Scientist: What surface does this minibinder cover on its target, the sporulation initiation factor Spo0A C-terminal domain-containing protein from Eubacteriales?

The target is MEKSERIIRTIIGAEKANTHALALSVEVMADLLFRQKIPMDDIYVGSDVYPVVAKRSGKSLTAATRQIERTANLCLDALHSPLAKQYIGRTISARPTPRMLIIYLAFYVHFDKPFFEVIQEHPSLLF

The starting binder is MRRRRRRSAAELLARFLRKAIILFEVYLSLNEDSGDSGDKAKPFLEEVFPYFSDYFKRFLKAVSQ

Predicted structure:
Amino acid sequence: MEKSERIIRTIIGAEKANTHALALSVEVMADLLFRQKIPMDDIYVGSDVYPVVAKRSGKSLTAATRQIERTANLCLDALHSPLAKQYIGRTISARPTPRMLIIYLAFYVHFDKPFFEVIQEHPSLLF
Amino acid sequence: MRRRRRRSAAELLARFLRKAIILFEVYLSLNEDSGDSGDKAKPFLEEVFPYFSDYFKRFLKAVSQ
């Protein structure tokens, strides 16, 4: 949890950012992907991630969803070429969805390596 | 949990293309880096091919059904 919040704050570049809801989303996603071994294509953030975050943070699903996606978009706005290479592993040409950002950050938190480097080394993780 | 047992051909195609795009991005990254990037791209493609081929065969079977 502390690691996820630190990474998000580093990307956004602002200590004022409310990072908690997105950080919980990243932790829930990492648990689904790497502890529960659920394939990436079978994870739906609206049913598998956001409700869990809402419950754990004491918020309605609507409020949690809005906060998560707002913070995710702040990350996406800030992911310039150097940060995108550092945390995702490539420059961003097409803007990722909040779901894909949560997946990228879950990979980084779990492996201490950006998503595209992990897939390069272990392409079976896509399958 | 909402786990689907059966997937449409359209969904399987979308998943196939998404994987292809990700793998293509990795390939471009290997060629974009300086020096010996070409030396890493060929082994990567060779490692990936069996997984990608298996996934494509499943798609073809689902479509032919």

Colleague: It covers a mostly helical surface, a hydrophobic patch bordered by aspartates and an arginine. Two binder helices lie over the patch, while basic residues in the first helix and the N-terminal loop meet the aspartates. All structures and outcomes here are computed predictions, untested by experiment.

Scientist: What does changing the binder's Arg3 to Tyr do?

Colleague: It is predicted to be neutral. This loop arginine touches target Ile38, hydrogen-bonds to the Asp42 backbone and pairs with Asp48. Tyrosine finds no lasting partner, so those contacts seem dispensable.

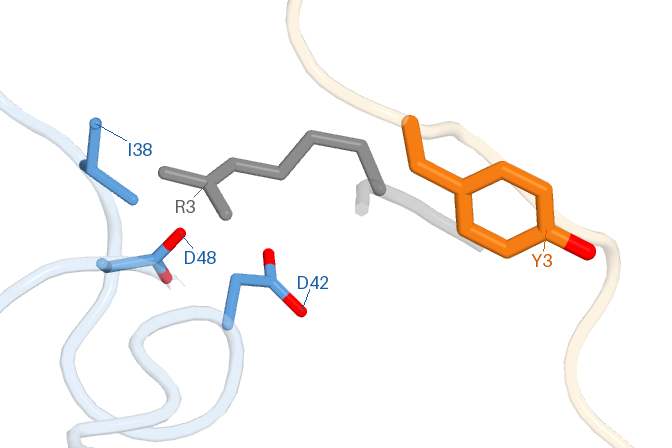
Arg3 to Tyr, with the old side chain gray, the new one orange, and target Ile38, Asp42 and Asp48 blue. Only one of the repeated predictions is pictured each time, with dashes for its possible hydrogen bonds; the discussion ignores those that don't recur across predictions.

Scientist: And Arg3 to His?

Colleague: Predicted binding is about the same. Histidine also loses those contacts, but the binder's neighboring Arg2 takes them over, which may compensate.

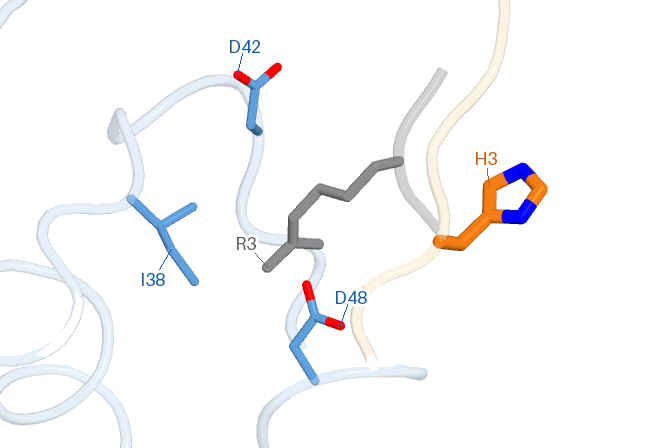
Arg3 to His, with target Ile38, Asp42 and Asp48.

Scientist: What about Lys19 to Phe with Leu23 to Ile, in the first helix?

Colleague: The pair ranks lower. Lys19 pairs with target Asp41 and bonds to the Leu126 backbone, Leu23 rests on Leu126, and both touch Phe127. The variant cannot be placed reliably, and neither mutation can be blamed alone.

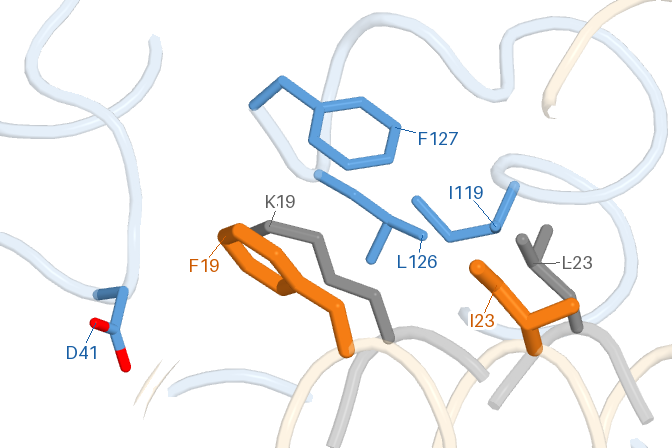
Lys19 to Phe and Leu23 to Ile, with target Asp41, Ile119, Leu126 and Phe127.

Scientist: How does Ile22 to Val fare in that helix?

Colleague: It ranks about level. The smaller valine keeps target Phe115 and Leu126 but loses Phe116, and binder Arg3 drops its polar contacts. The remaining hydrophobic packing apparently suffices.

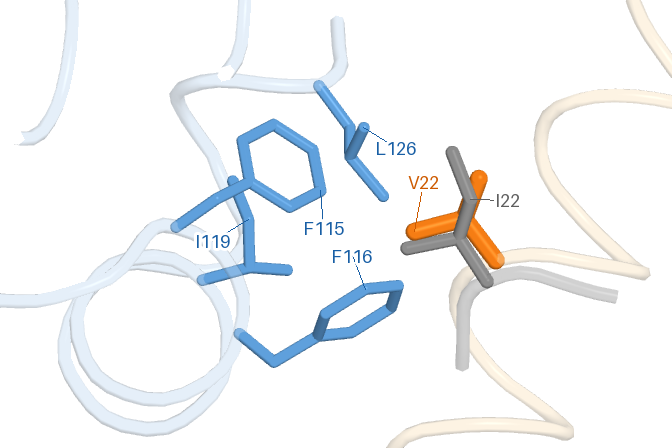
Ile22 to Val, with target Phe115, Phe116, Ile119 and Leu126.

Scientist: And Arg18 to Leu with Glu25 to Pro, also there?

Colleague: Together they are predicted to be neutral. Position 18 trades a salt bridge with target Asp41 for packing against Met100, while position 25 keeps target Arg90 but loses Phe116. Proline usually strains a helix, and binder Arg15 loses polar contacts, but new hydrogen bonds from binder Glu11 and Tyr55 may offset this.

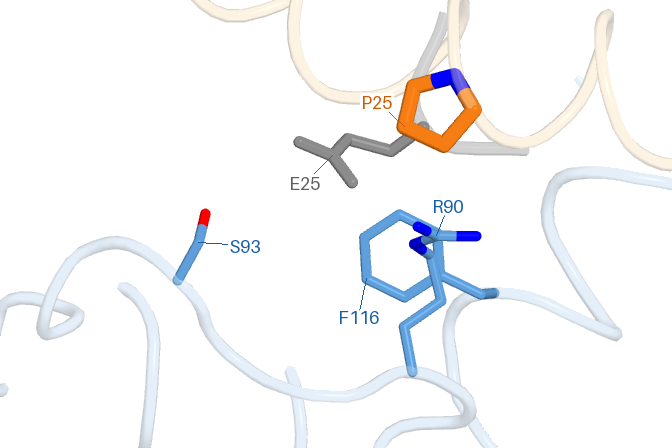
Glu25 to Pro, with target Arg90, Ser93 and Phe116.

Scientist: In the second helix, what comes of Glu47 to Phe with Val48 to Leu?

Colleague: That variant is a poorer predicted binder. Both original residues lie against target Pro123. Larger side chains might crowd it, but the variant's placement is too uncertain to tell.

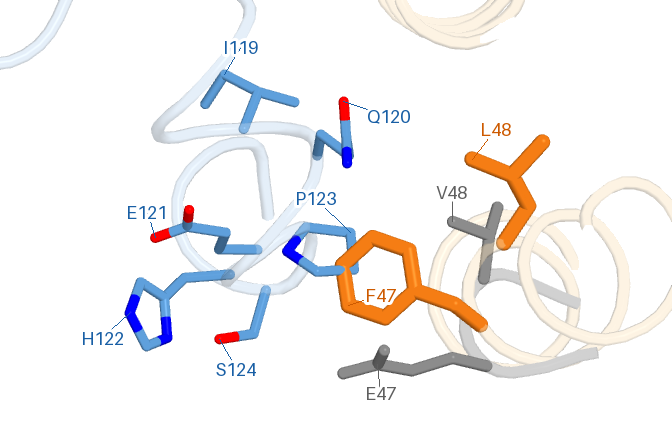
Glu47 to Phe and Val48 to Leu, overlaid on the earlier pose, with target Ile119 through Ser124.

Scientist: What about Arg3 to Leu with Arg18 to Tyr?

Colleague: The ranking hardly moves, so the starting design remains the current lead. Leu3 gives up the arginine's contacts, and position 18 exchanges its bridge to target Asp41 for contact with Met40. Neither arginine appears essential.

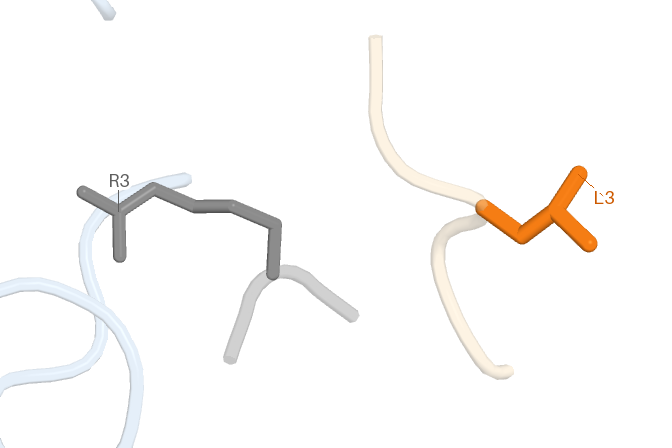
Arg3 to Leu, with the old binder overlaid on the new pose and no target residue near enough to draw.

Scientist: And the binder's Phe44 to Tyr, in the second helix?

Colleague: It is predicted to bind more tightly and becomes the current lead. The ring still lies against target Gln120 and Pro123, and the residue gains a hydrogen bond to the Ile119 backbone. Adding a hydroxyl without sacrificing packing plausibly helps, though other contacts shift too: binder Arg15 and Arg18 lose salt bridges and gain packing.

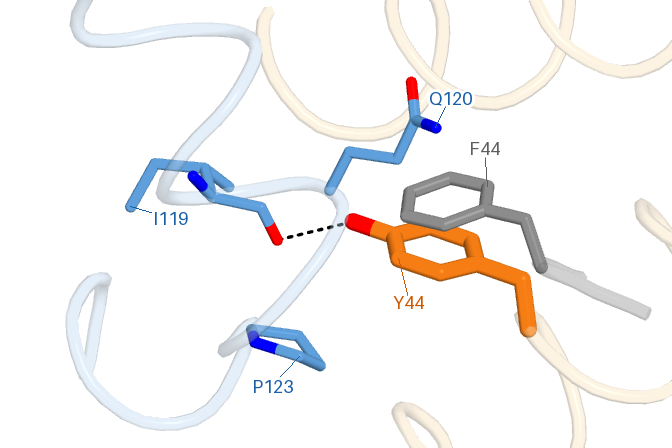
Binder Phe44 to Tyr, with target Ile119, Gln120 and Pro123.

Scientist: On that design, what does Val26 to Leu do?

Colleague: Predicted binding is weaker. This first-helix position moves from target Gln120 to Phe116, while binder Leu30 loses target Gln120 and binder Tyr44 loses Pro123. The longer side chain may unseat its neighbors.

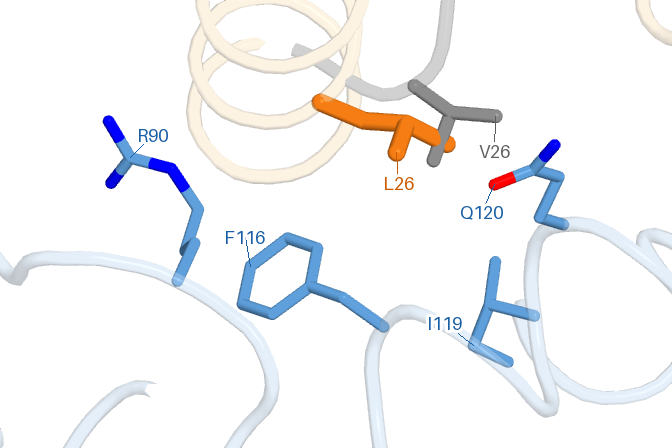
Val26 to Leu, with target Arg90, Phe116, Ile119 and Gln120.

Scientist: How about Glu25 to Leu?

Colleague: It is predicted to be neutral and is not kept. In the current lead, Glu25 only touches target Phe116. Leucine preserves that and adds contact with Arg90, to no evident advantage.

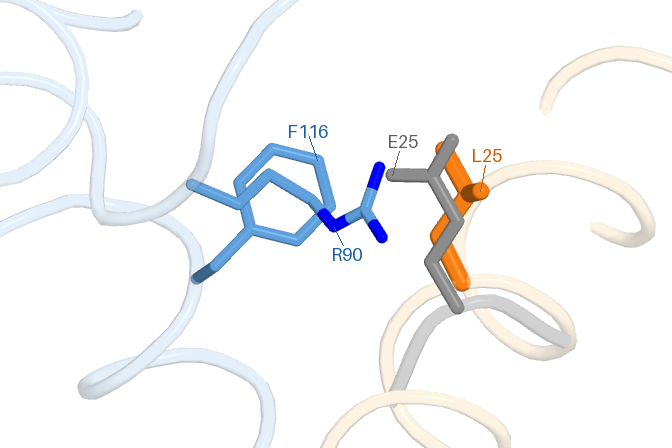
Glu25 to Leu, with target Arg90 and Phe116.

Scientist: And Glu25 to Phe with Leu30 to Pro?

Colleague: That ranks far lower. Glu25 and Leu30 normally meet target Phe116 and Gln120 respectively, but no dependable arrangement emerges for the variant. Proline may disrupt the first helix at this point, or phenylalanine may be too bulky; the trial cannot separate them.

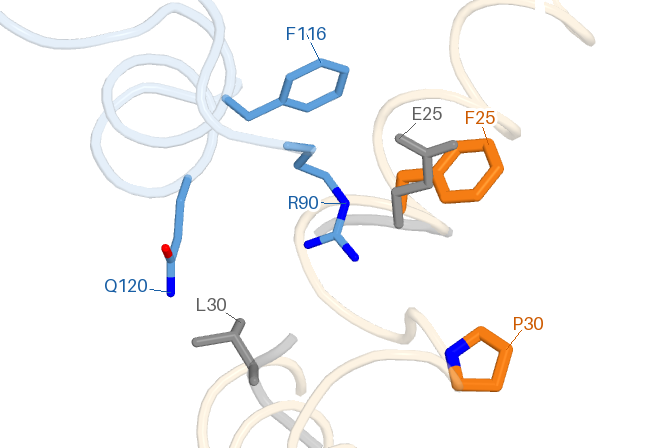
Glu25 to Phe and Leu30 to Pro, with target Arg90, Phe116 and Gln120.

Scientist: What about Arg7 to Tyr in the loop, with Tyr51 to Leu in the second helix?

Colleague: Predicted binding is far stronger, and both join the current lead. Position 7 shifts its packing and hydrogen bond from target Tyr44 to Asp42. Leu51 keeps target Ser124 and Phe127 and adds Pro123, whose nonpolar ring may suit leucine. Binder Arg15 also regains its bridge to target Asp42, and binder Ile22 reaches target Met40. The credit belongs to the pair.

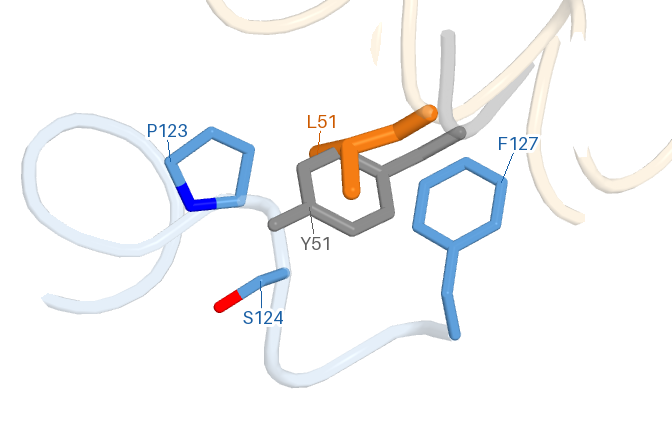
Tyr51 to Leu, with target Pro123, Ser124 and Phe127.

Scientist: What does Glu25 to Leu do in this background?

Colleague: Here it is predicted to be deleterious. Glu25 now forms a salt bridge with target Arg90. Leucine touches Arg90 and Phe116 but cannot pair charges, which may explain why a previously harmless mutation has a cost.

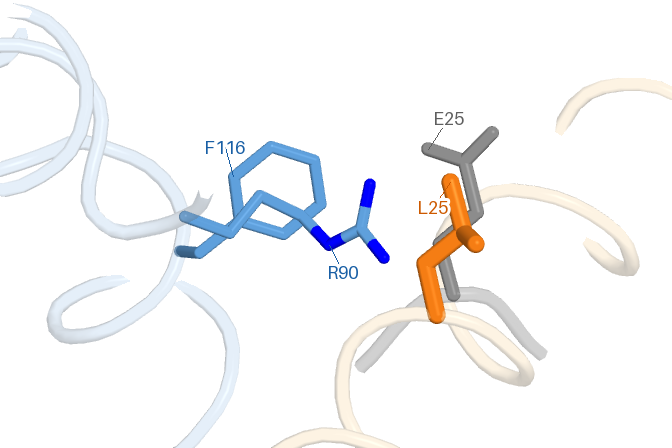
Glu25 to Leu, with target Arg90 and Phe116.

Scientist: And Arg2 to Lys together with Glu25 to Leu?

Colleague: This also ranks lower. In the loop, Arg2 only grazes target Gln36, and lysine brushes Gln36 and Pro39. Leu25 again forfeits the bridge to target Arg90, the likelier cause given the preceding trial.

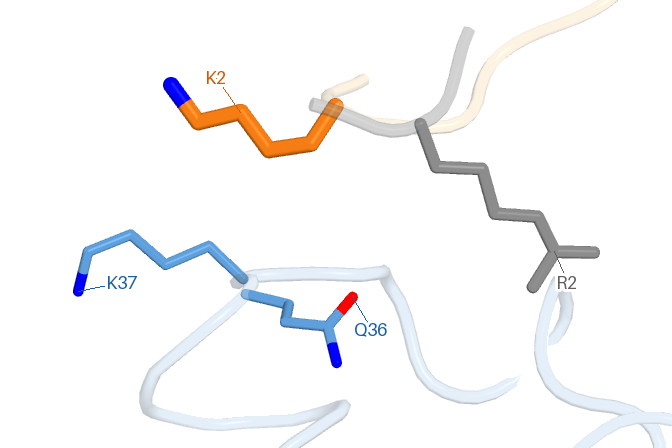
Arg2 to Lys, with the old binder overlaid on the new pose, beside target Gln36 and Lys37.

Scientist: How does Arg15 to Met fare, in the first helix?

Colleague: It is predicted to bind more weakly. Methionine stays against target Asp41 but loses the salt bridge to Asp42 and the hydrogen bond to target Tyr44. Binder Tyr7 also leaves Asp42. A long side chain without the charged tip seems insufficient.

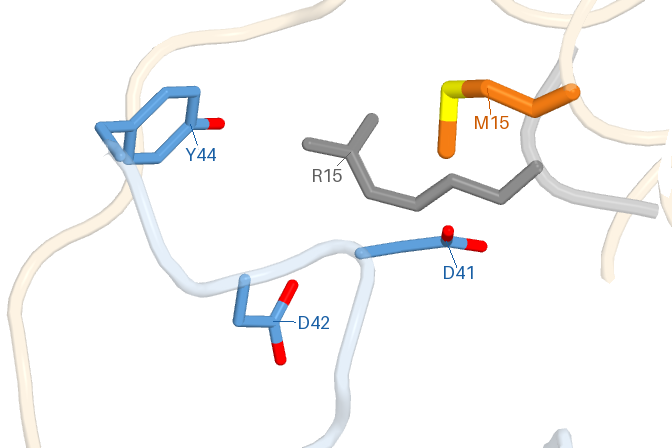
Arg15 to Met, with target Asp41, Asp42 and Tyr44.

Scientist: What about Leu51 to Gln?

Colleague: It is a far poorer predicted binder. Glutamine retains target Ser124 and Phe127 but loses Pro123, and binder Tyr7, Ile22 and Leu23 each lose packing. A polar amide probably fits badly on this hydrophobic surface.

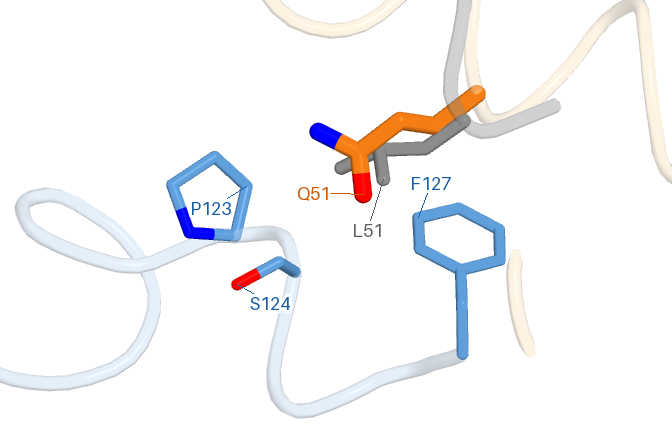
Leu51 to Gln, with target Pro123, Ser124 and Phe127.

Scientist: And Ser29 to Asp, in the first helix?

Colleague: It is predicted to be beneficial and enters the current lead. Serine scarcely reaches target Arg90, whereas aspartate rests against it and forms a salt bridge. Binder Glu25 gives up its own bridge and bonds to Arg90 through its backbone. Position 29 may be the better place to meet that positive charge.

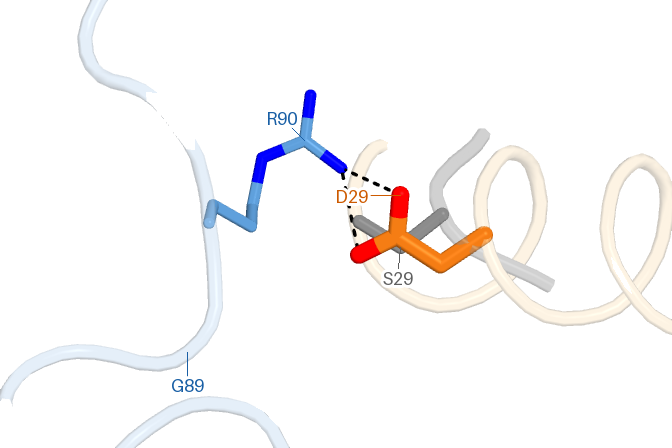
Ser29 to Asp, with target Gly89 and Arg90.

Scientist: What does Arg15 to Tyr do?

Colleague: Predicted binding is much weaker. Tyrosine still touches target Asp41 but loses arginine's bonds to that residue's backbone, to Asp42 and to target Tyr44. Binder Tyr7, Ile22 and Val26 lose packing too. As with methionine, the missing charge probably matters, and new loop contacts do not make up for it.

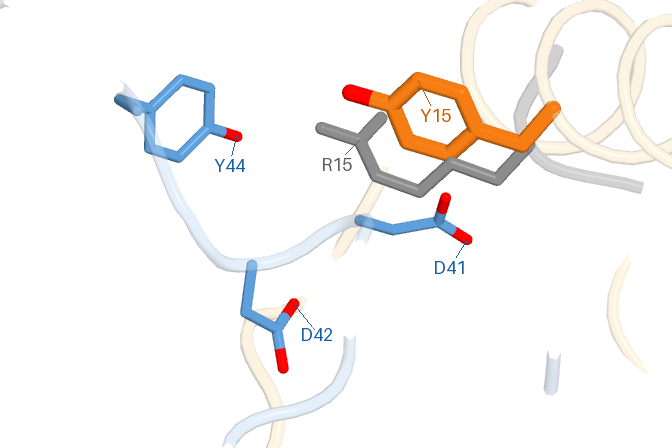
Arg15 to Tyr, with target Asp41, Asp42 and Tyr44.

Scientist: And Arg5 to Lys, in the loop?

Colleague: It ranks about the same and is not kept. Neither side chain holds a persistent contact with the target, and the charge is unchanged.

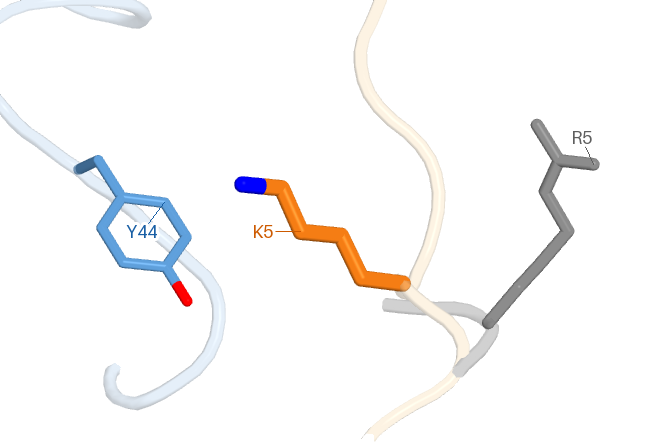
Arg5 to Lys, with target Tyr44.

Scientist: Which design is best overall?

Colleague: The one carrying Arg7 to Tyr, Ser29 to Asp, Phe44 to Tyr and Tyr51 to Leu. It ranks far higher than the start, with a confidently predicted interface, although binder Tyr44 no longer shows its hydrogen bond to target Ile119.

Its sequence is MRRRRRYSAAELLARFLRKAIILFEVYLDLNEDSGDSGDKAKPYLEEVFPLFSDYFKRFLKAVSQ

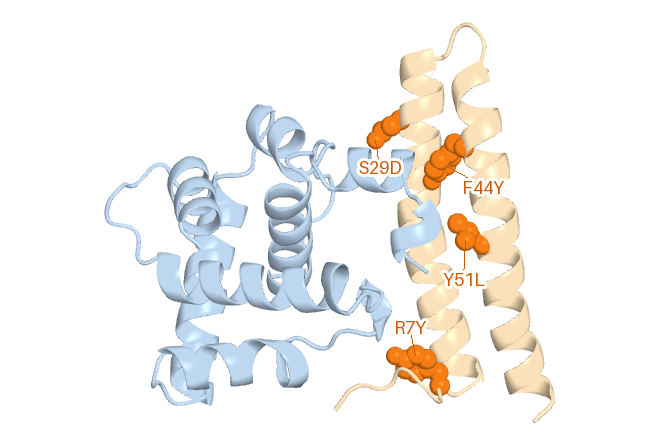
The final complex, with the target pale blue, the binder pale orange and the changed side chains as orange spheres.

Scientist: So what does this target want from a binder?

Colleague: The predictions favor a hydrophobic center with matching charges around it. Binder Ile22, Leu23, Val26 and Leu30 cover target Met40, Phe115, Ile119, Gln120, Leu126 and Phe127. From the second helix, binder Tyr44 and Val48 meet target Pro123, while Leu51, Phe52 and Tyr55 gather around target Phe127. Tyrosine is preferred to phenylalanine at binder position 44, and leucine to glutamine at 51.

At the edges, they favor binder Arg15 and Lys19 against target Asp42 and Asp41, with binder Tyr7 hydrogen-bonding alongside, and an acid facing target Arg90, as Asp29 provides. Binder positions 3, 5 and 18 appear tolerant. The predictions argue against uncharged replacements for Arg15, lengthening Val26 to leucine, or removing an established bridge to Arg90 without replacing it. The paired changes at 19 and 23, 47 and 48, and 25 and 30 are also disfavored, though their individual effects remain unresolved.